A glutamate on a helix of EngB, a probable GTP-binding protein from Alphaproteobacteria, draws hydrogen bonds from both CDR1 and CDR3 of the starting nanobody. The site around it spans that helix, a second helix and a nearby loop. All structures and binding outcomes here come from computer prediction, and none has been measured.

Target sequence: MKTFSFRTSEDSISFKDYSELKKYGLPEICFTGRSNVGKSSLINAITNRKSLASTSNKPGHTRKIFFYNISRKFMLVDLPGYGYAQVSKRKIEEISQLVFLYLTKRTYLKKVYILIDSRHGFKESDINFLEFIKSNNITYQIVFTKTDKVSHKEREKLIQGIQFHKLIKNNNPFFTSSKTKLGIKDIKKQIINILSENG

Starting nanobody sequence: QVQLVESGGGLVQPGGRLRLSCAASGFTFIIYKMQWYRQSPGTERELVAAINTNGRNIDYGDSVKGRFTISRDNAKTTVYLEMNSLKPEDTATYYCSATLFAGRYWGRGTQVTVSS

Here is the predicted structure of the unmutated complex.
């Protein structure tokens, strides 16, 4: 497959209920993680936009799936985060249901990028999410974000943590920074490879 | 309102059988992984069995493998624990649990006592 622009000027399409999701006929590449992991900044860096995916203070933004059409080659999917610190139990249930149905029922989904803040490493909710992902045979990639905020020693500890954990042993994570653009090209290259496999 | 209501506990002789049930309501049962835990006084709560949303991935604690069977009925929103060849060491309060990656619900528990 030829390279293509990851830049898009199109507005996002959003849904808060799985039953409302439309069939776009394109491969879907999904991003998720704990709240404040840097998901919006990473998406903006990938798509070369200032505010395509905001950390929006708009009401209900965290409860929706956002779709961005990337050069009519694939849909970039901004999935609601998990590990909610300031959301009611009812809202957590609604978001979790949406996330569960998308990840298990959506046939267009090709890969889930699971974002982990380099400063904090894996939390219990990340491990629960990874267990869910693996038990459902969902294709994923671990991405450490905000890597510019950690030392080489701290980065080595993250790699060692992966090797000690049964669930994620033998994973080769990406290390990224939306500030320095570290690892952004690696993500784009992997996406292009995934799309080439689907023709 | 979320509820997990365990039933089927009681007093049974060593080598006996019990069937525990956990009726669930107030949440979307079919998207939750279900578990049974147990706890004896002075011990930490331990996993007994777990079953994923579609019933295909099942885990058992080492001490109950081969004796206990977990199952779920998604139409009745109920999870079961068939307990065979019961031993005095199985005496505990048994708790139903439901988990999704964002949270966990617990039932109140049901007492199982294995004694002559």
């Amino acid at each position: 497959m030829k390279t293509f622009s990851f830049r898009t000027s199109e507005d996002s399409i959003s849904f808060k209920d799985y039953s409302e999701l439309k069939k776009y006929g394109l491969p879907e590449i999904c991003f998720t993680g704990r709240s404040n992991v840097g998901k919006s900044s990473l998406i903006n860096a990938i798509t070369n936009r200032k505010s395509l995916a905001s950390t929006s203070n708009k009401p209900g933004h965290t409860r929706k799936i956002f779709f961005y059409n990337i050069s009519r080659k694939f849909m970039l999917v901004d999935l609601p985060g998990y590990g909610y610190a300031q959301v009611s139990k009812r809202k957590i249930e609604e978001i979790s249901q949406l996330v569960f149905l998308y990840l298990t029922k959506r046939t267009y989904l090709k890969k889930v990028y699971i974002l982990i803040d380099s400063r904090h490493g894996f939390k219990e909710s990340d491990i629960n999410f990874l267990e869910f992902i693996k038990s459902n045979n969902i294709t994923y990639q671990i991405v450490f974000t905000k890597t510019d905020k950690v030392s080489h020693k701290e980065r080595e500890k993250l790699i060692q943590g992966i090797q000690f954990h049964k669930l994620i042993k033998n994973n080769n994570p990406f290390f990224t920074s939306s500030k320095t653009k570290l690892g952004i090209k690696d993500i784009k290259k992997q996406i292009i490879n995934i799309l080439s496999e689907n023709g | 309102q979320v509820q997990l209501v365990e039933s089927g506990g009681g007093l049974v002789q060593p080598g006996g059988r019990l069937r525990l049930s956990c009726a669930a309501s107030g949440f979307t049962f079919i998207i939750y992984k279900m578990q049974w835990y147990r706890q004896s006084p002075g011990t930490e709560r331990e996993l007994v069995a777990a079953i994923n949303t579609n019933g295909r991935n099942i885990d058992y604690g080492d001490s109950v493998k081969g004796r206990f069977t977990i199952s779920r009925d998604n139409a009745k929103t109920t999870v079961y624990l068939e307990m065979n060849s019961l031993k005095p060491e199985d005496t505990a309060t048994y708790y139903c649990s439901a988990t999704l990656f964002a949270g966990r619900y617990w039932g109140r528990g049901t007492q199982v006592t294995v004694s002559s």

Numbering is sequential along each chain and follows no antibody scheme. The glutamate is the target's Glu93. Every mutation is in the nanobody, and each variant is compared with its parent, the best design up to that point.

## Positions 53 and 102

Q: In the starting binder, Thr53 in CDR2 rests against the target's Phe100, while Ala102 in CDR3 only grazes the target's Tyr84. Is predicted binding tighter or looser after Thr53Asn + Ala102Met?

A: Tighter, and this variant becomes the parent. Met102 reaches the target's Tyr82, Ile92 and Ile95. Asn53 only brushes the target's Phe100 and Asn136, and the binder's Ile31 loses touch with Gln97. Methionine plausibly covers a hydrophobic patch that alanine is too short to reach, but the mutations arrive together, so neither can take the credit alone.

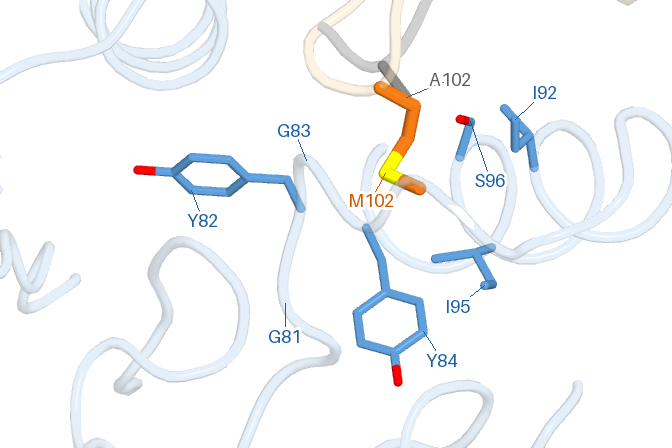
Ala102Met is shown near the target's Tyr82, Ile92 and Ile95, with the old side chain gray, the new one orange and target residues blue. In every panel, a dashed line is a polar contact in that particular model; the text follows the consensus of the predictions, so the two can differ.

## Positions 53 and 101

Q: The binder's Asn53 lightly touches the target's Phe100 and Asn136, and Phe101 in CDR3 sits against the target's Val99, Phe129 and Phe132. Does the Asn53Met + Phe101Thr variant enhance predicted binding?

A: No, it reduces it greatly, and the parent stays. No reliable bound arrangement emerges, so there are no new contacts to read. Replacing a large ring with small, polar threonine could leave a hydrophobic pocket unfilled, though Asn53Met may contribute too.

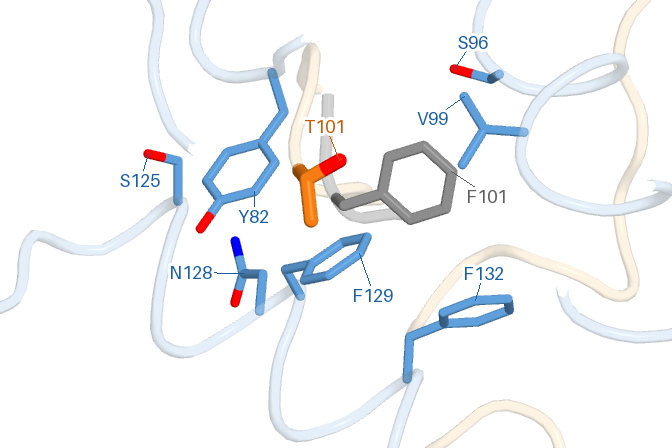
Phe101Thr is shown with the target's Val99, Phe129 and Phe132.

## Position 105

Q: Tyr105 in CDR3 hydrogen-bonds to the target's Glu93. Plainly put, is Tyr105Phe expected to help or harm binding?

A: Neither, really, so tyrosine stays. Without the hydroxyl, the ring lies against the target's Lys89 and Ile92. The binder's Ile31 also regains contact with Gln97, and its Met102 meets Gly81. Either the hydrogen bond is worth little or the added packing makes up for it.

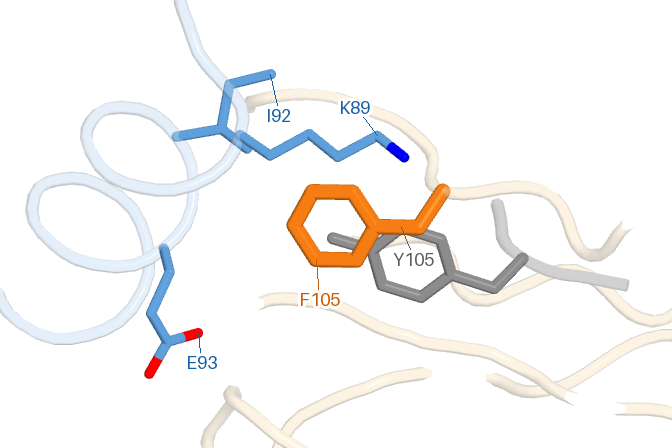
Tyr105Phe is shown beside the target's Lys89, Ile92 and Glu93.

## Position 101

Q: The binder's Phe101 contacts the target's Val99, Phe129 and Phe132. Does the Phe101Ile variant retain less predicted affinity than the parent?

A: Yes, it retains less and is set aside. Ile101 still touches Val99 and Phe129 but misses Phe132, and the bond from the binder's Tyr105 to Glu93 disappears. Hydrophobicity alone seems insufficient here, perhaps because a short, branched side chain cannot span the pocket as a flat ring does.

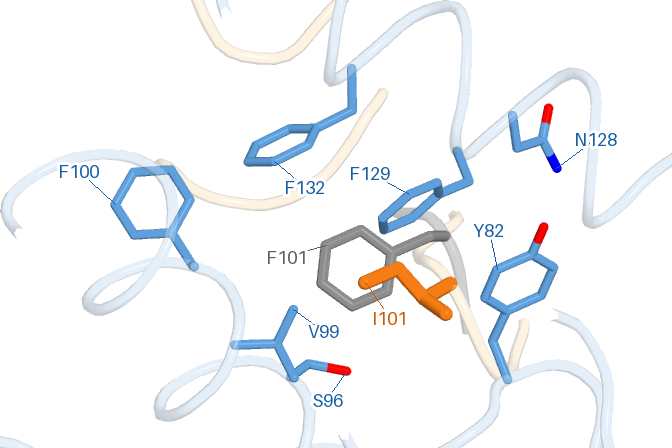
Phe101Ile is shown among the target's Val99, Phe129 and Phe132.

## Position 101 again

Q: The parent still has Phe101 against the target's Val99, Phe129 and Phe132. Is modelled binding tighter or looser after Phe101Met?

A: Far looser, and phenylalanine is kept. The prediction finds no trustworthy way to dock this variant. Methionine is hydrophobic but flexible and lacks an aromatic face, which suggests that the pocket prefers a rigid ring. No contacts are available to explain why it fares worse than isoleucine.

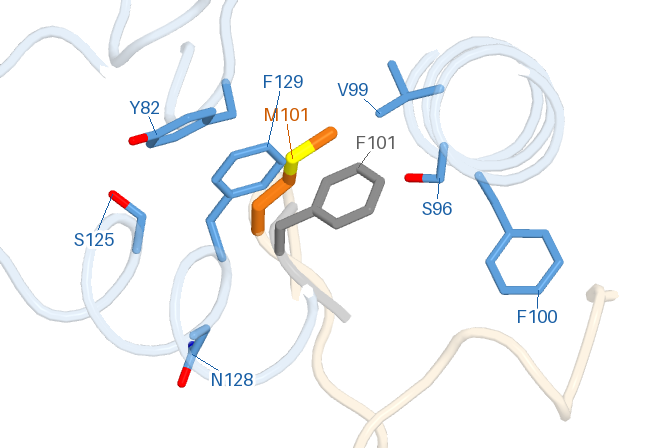
Phe101Met is shown with the target's Tyr82, Val99 and Phe129.

## Position 31

Q: Ile31 in CDR1 leans on the target's Ser96 and Phe100. Does the Ile31Val variant enhance computed binding?

A: No, it reduces it, and the parent is unchanged. Val31 touches only Phe100. The likely cost is that the shorter side chain gives up some packing and offers nothing in its place.

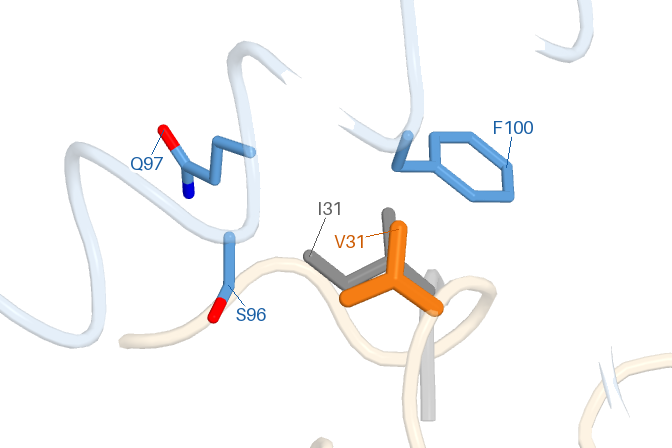
Ile31Val is shown near the target's Ser96, Gln97 and Phe100.

## Position 31 again

Q: With the binder's Ile31 still resting on the target's Ser96 and Phe100, is Ile31Leu predicted to help or harm binding?

A: It harms predicted binding and is dropped. Leu31 keeps the target's Phe100 and trades Ser96 for Gln97, while the binder's Tyr105 loses its bond to Glu93. Leucine matches isoleucine in size but branches farther from the backbone, so shape may matter, although the contacts give no clear explanation.

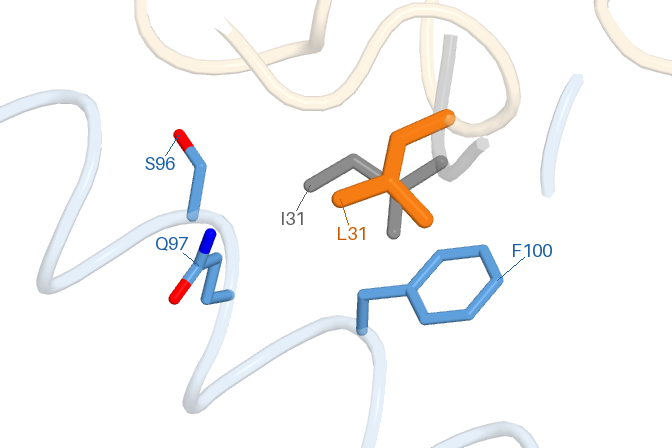
Ile31Leu is shown near the target's Ser96, Gln97 and Phe100.

## Position 102

Q: The binder's Met102 lies against the target's Tyr82, Ile92 and Ile95. Does the Met102Phe variant retain less modelled affinity than the parent?

A: No, it retains about the same, and methionine stays. Phe102 keeps Tyr82 and Ile95, leaves Ile92, and adds the target's Gly81, Ser96 and Val99. The binder's Ile31 also picks up Gln97. This patch appears to accept either bulky hydrophobic side chain, and touching more residues brings no evident gain.

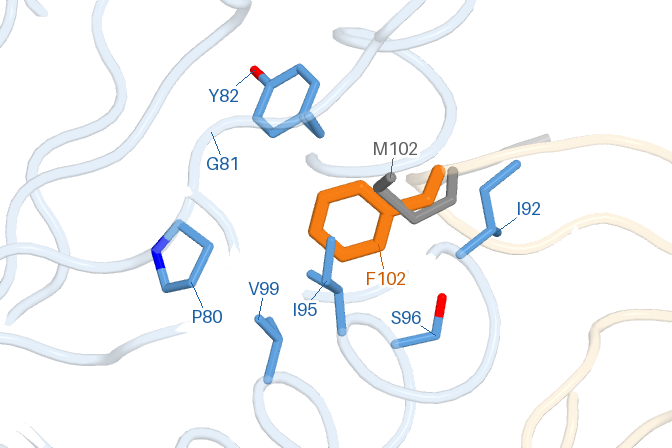
Met102Phe is shown with the target's Gly81, Tyr82, Ile92, Ile95, Ser96 and Val99.

## Positions 53 and 101 again

Q: The binder's Asn53 skims the target's Phe100 and Asn136, and its Phe101 nestles against Val99, Phe129 and Phe132. Is predicted binding tighter or looser after Asn53Arg + Phe101Ser?

A: Much looser, so neither mutation is kept. Again the prediction settles on no dependable complex. Losing the ring at 101 is a likely cause, given the single mutations there, but the effect of Arg53 cannot be separated from it.

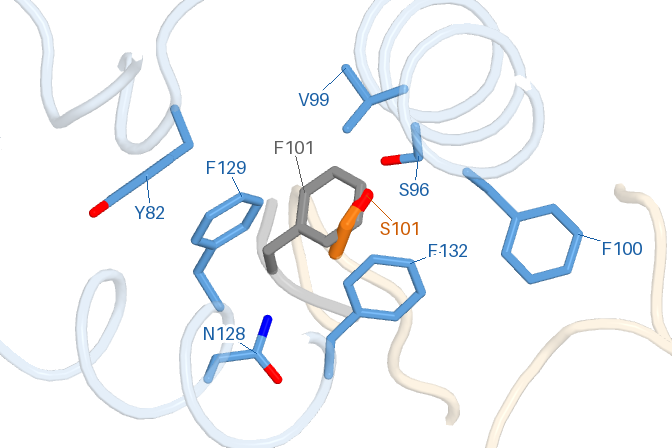
Phe101Ser is shown with the target's Val99, Phe129 and Phe132.

## Another side chain at 31

Q: The binder's Ile31 contacts the target's Ser96 and Phe100. Does the Ile31Thr variant enhance predicted binding?

A: Yes, it enhances it and becomes the parent. Thr31 touches the target's Phe100 and Gln97 and hydrogen-bonds to the latter. The binder's Thr28 also gains contact with Gln97, and its Phe101 with the target's Phe100. Threonine is shaped much like valine, which fares worse, so the hydroxyl probably makes the difference beside this polar glutamine.

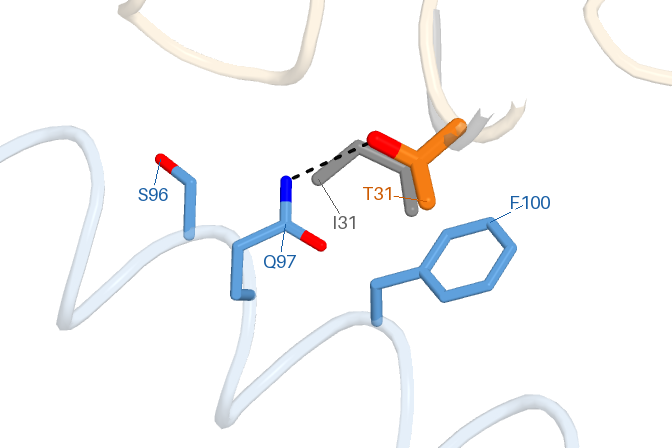
Ile31Thr is shown near the target's Ser96, Gln97 and Phe100.

## Position 100

Q: Leu100 in the binder's CDR3 rests on the target's Ser96 and Phe100. In plain terms, is Leu100Asn expected to help or harm binding?

A: It helps in the prediction and is carried forward. Asn100 hydrogen-bonds to the target's Ser96 and, through its backbone, to Asn128. CDR1 adjusts too: Phe27 meets the target's Glu93, Thr28 adds a hydrogen bond to it, and Ile30 meets the target's Phe100. Meanwhile the binder's Thr31 lets go of Gln97, and its Phe101 leaves the target's Phe100. An amide may suit the serine hydroxyl better than leucine does, though the wider rearrangement could also contribute.

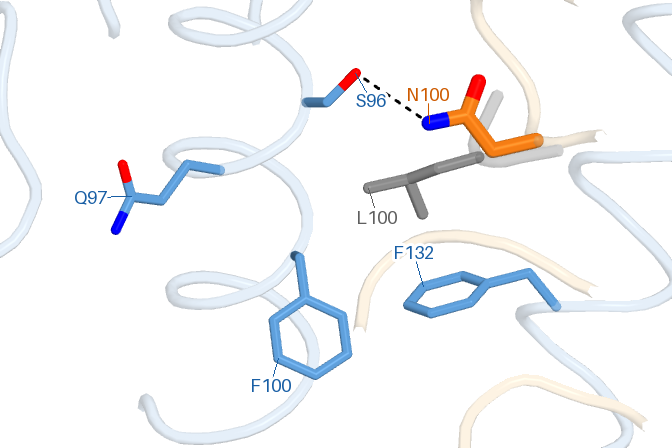
Leu100Asn is shown with the target's Ser96, Gln97, Phe100 and Phe132.

## Another side chain at 101

Q: The binder's Phe101 now touches the target's Tyr82, Ser96, Val99, Phe129 and Phe132. Does the Phe101Trp variant retain less computed affinity than the parent?

A: No, it holds more and becomes the parent. Trp101 touches the same residues, and the binder's Thr28 gains a hydrogen bond to the backbone of the target's Glu93. The larger ring system probably fills the pocket more completely while keeping the aromatic face that isoleucine and methionine lack.

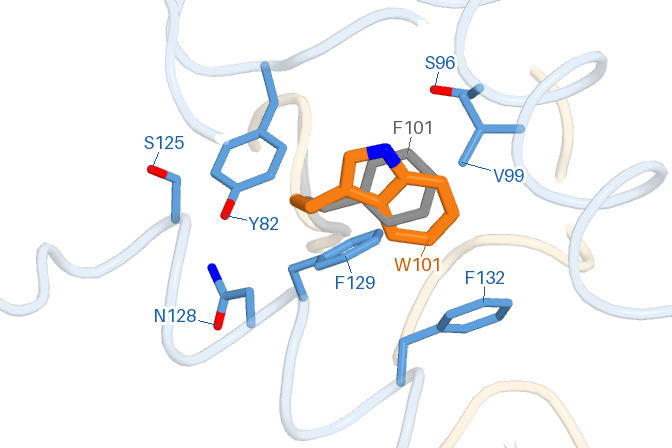
Phe101Trp is shown among the target's Tyr82, Ser96, Val99, Phe129 and Phe132.

## Position 33

Q: Lys33 in CDR1 forms a salt bridge with the target's Glu131. Is predicted binding tighter or looser after Lys33Tyr?

A: Looser, so the parent stays. Tyr33 lies against Glu131 but has no positive charge to pair with it. Simple contact appears to be a poor substitute for the salt bridge.

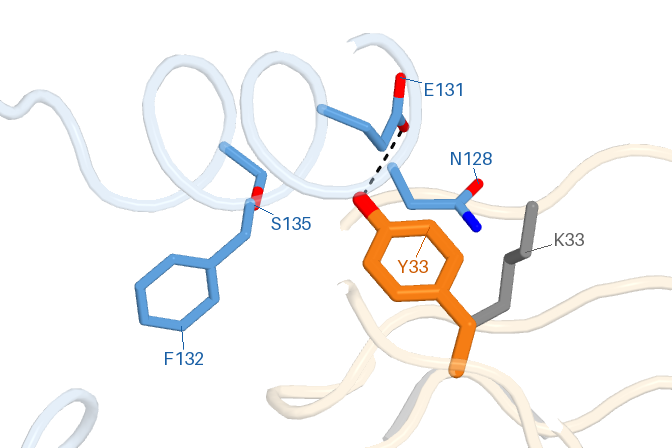
Lys33Tyr is shown near the target's Asn128, Glu131, Phe132 and Ser135.

## Positions 28 and 33

Q: Thr28 in CDR1 hydrogen-bonds to the target's Glu93 through both side chain and backbone, and touches Gln97. The binder's Lys33 pairs with Glu131. Does the Thr28Ile + Lys33Arg variant enhance modelled binding?

A: Yes, it enhances it, and both mutations are kept. Ile28 retains its backbone bond to Glu93 and lies against Glu93 and Gln97, while Arg33 preserves the salt bridge. The binder's Asn52 and Asn57 gain packing with the target's Ser135, and Trp101 reaches the target's Phe100. The hydroxyl at 28 seems dispensable here, but the gain cannot be assigned to either mutation alone.

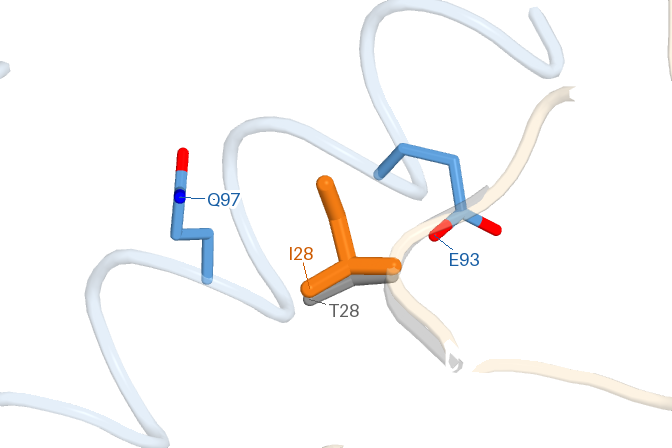
Thr28Ile is shown beside the target's Glu93 and Gln97.

## Position 100 again

Q: The binder's Asn100 hydrogen-bonds to the target's Ser96. Plainly put, is Asn100Ser predicted to help or harm binding?

A: It harms predicted binding severely, and asparagine stays. Ser100 makes a backbone hydrogen bond to the target's Asn128 but none to Ser96. The binder's Trp101 loses contact with the target's Ser96 and Phe100, and its Asn57 no longer packs against Ser135. Serine is probably too short to reach Ser96, which both leucine and asparagine contact, and this may unsettle the neighboring tryptophan.

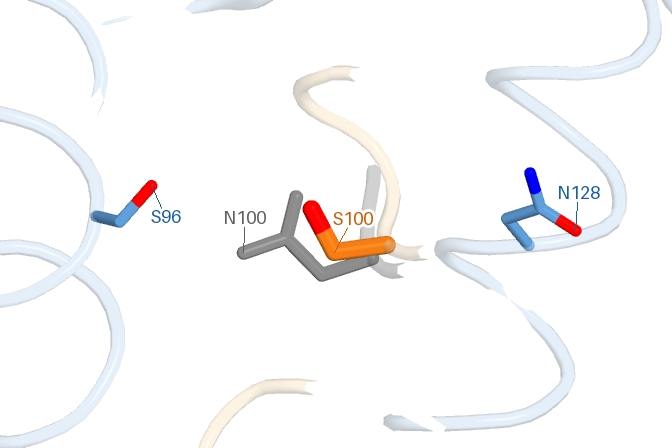
Asn100Ser is shown with the target's Ser96 and Asn128.

## The resulting design

The best design overall carries Thr28Ile + Ile31Thr + Lys33Arg + Thr53Asn + Leu100Asn + Phe101Trp + Ala102Met. It is predicted to bind far better than the starting nanobody, and its interface is modelled with confidence.

Final nanobody sequence: QVQLVESGGGLVQPGGRLRLSCAASGFIFITYRMQWYRQSPGTERELVAAINNNGRNIDYGDSVKGRFTISRDNAKTTVYLEMNSLKPEDTATYYCSATNWMGRYWGRGTQVTVSS

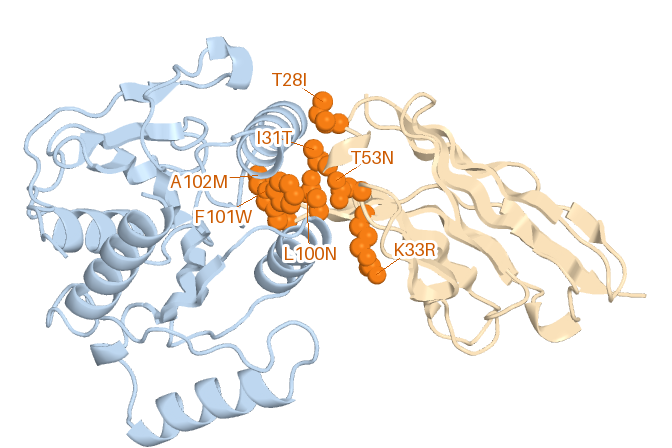
The whole final complex is shown with the target pale blue, the binder pale orange and the side chains that differ from the start as orange spheres.

## What the target wants from a binder

The predictions favor a large aromatic side chain at binder position 101, with tryptophan the best tried, in the pocket lined by the target's Tyr82, Val99, Phe129 and Phe132. Beside it, they favor asparagine at 100 to bond with the target's Ser96. At 102, methionine and phenylalanine serve about equally against the target's Tyr82 and Ile95.

In CDR1, the predictions favor lysine or arginine at 33 opposite the target's Glu131. They also favor threonine at 31, although its bond to Gln97 does not persist in the final design. The target's Glu93 takes hydrogen bonds from the binder's Tyr32, Tyr105 and backbone at 28, with the Tyr105 hydroxyl apparently optional. In CDR2, asparagines bond with the target's Ser135 and Asn136, but none is tested alone.

The changes to avoid, by these predictions, are a nonaromatic side chain at 101, serine at 100, valine or leucine at 31, and loss of the positive charge at 33.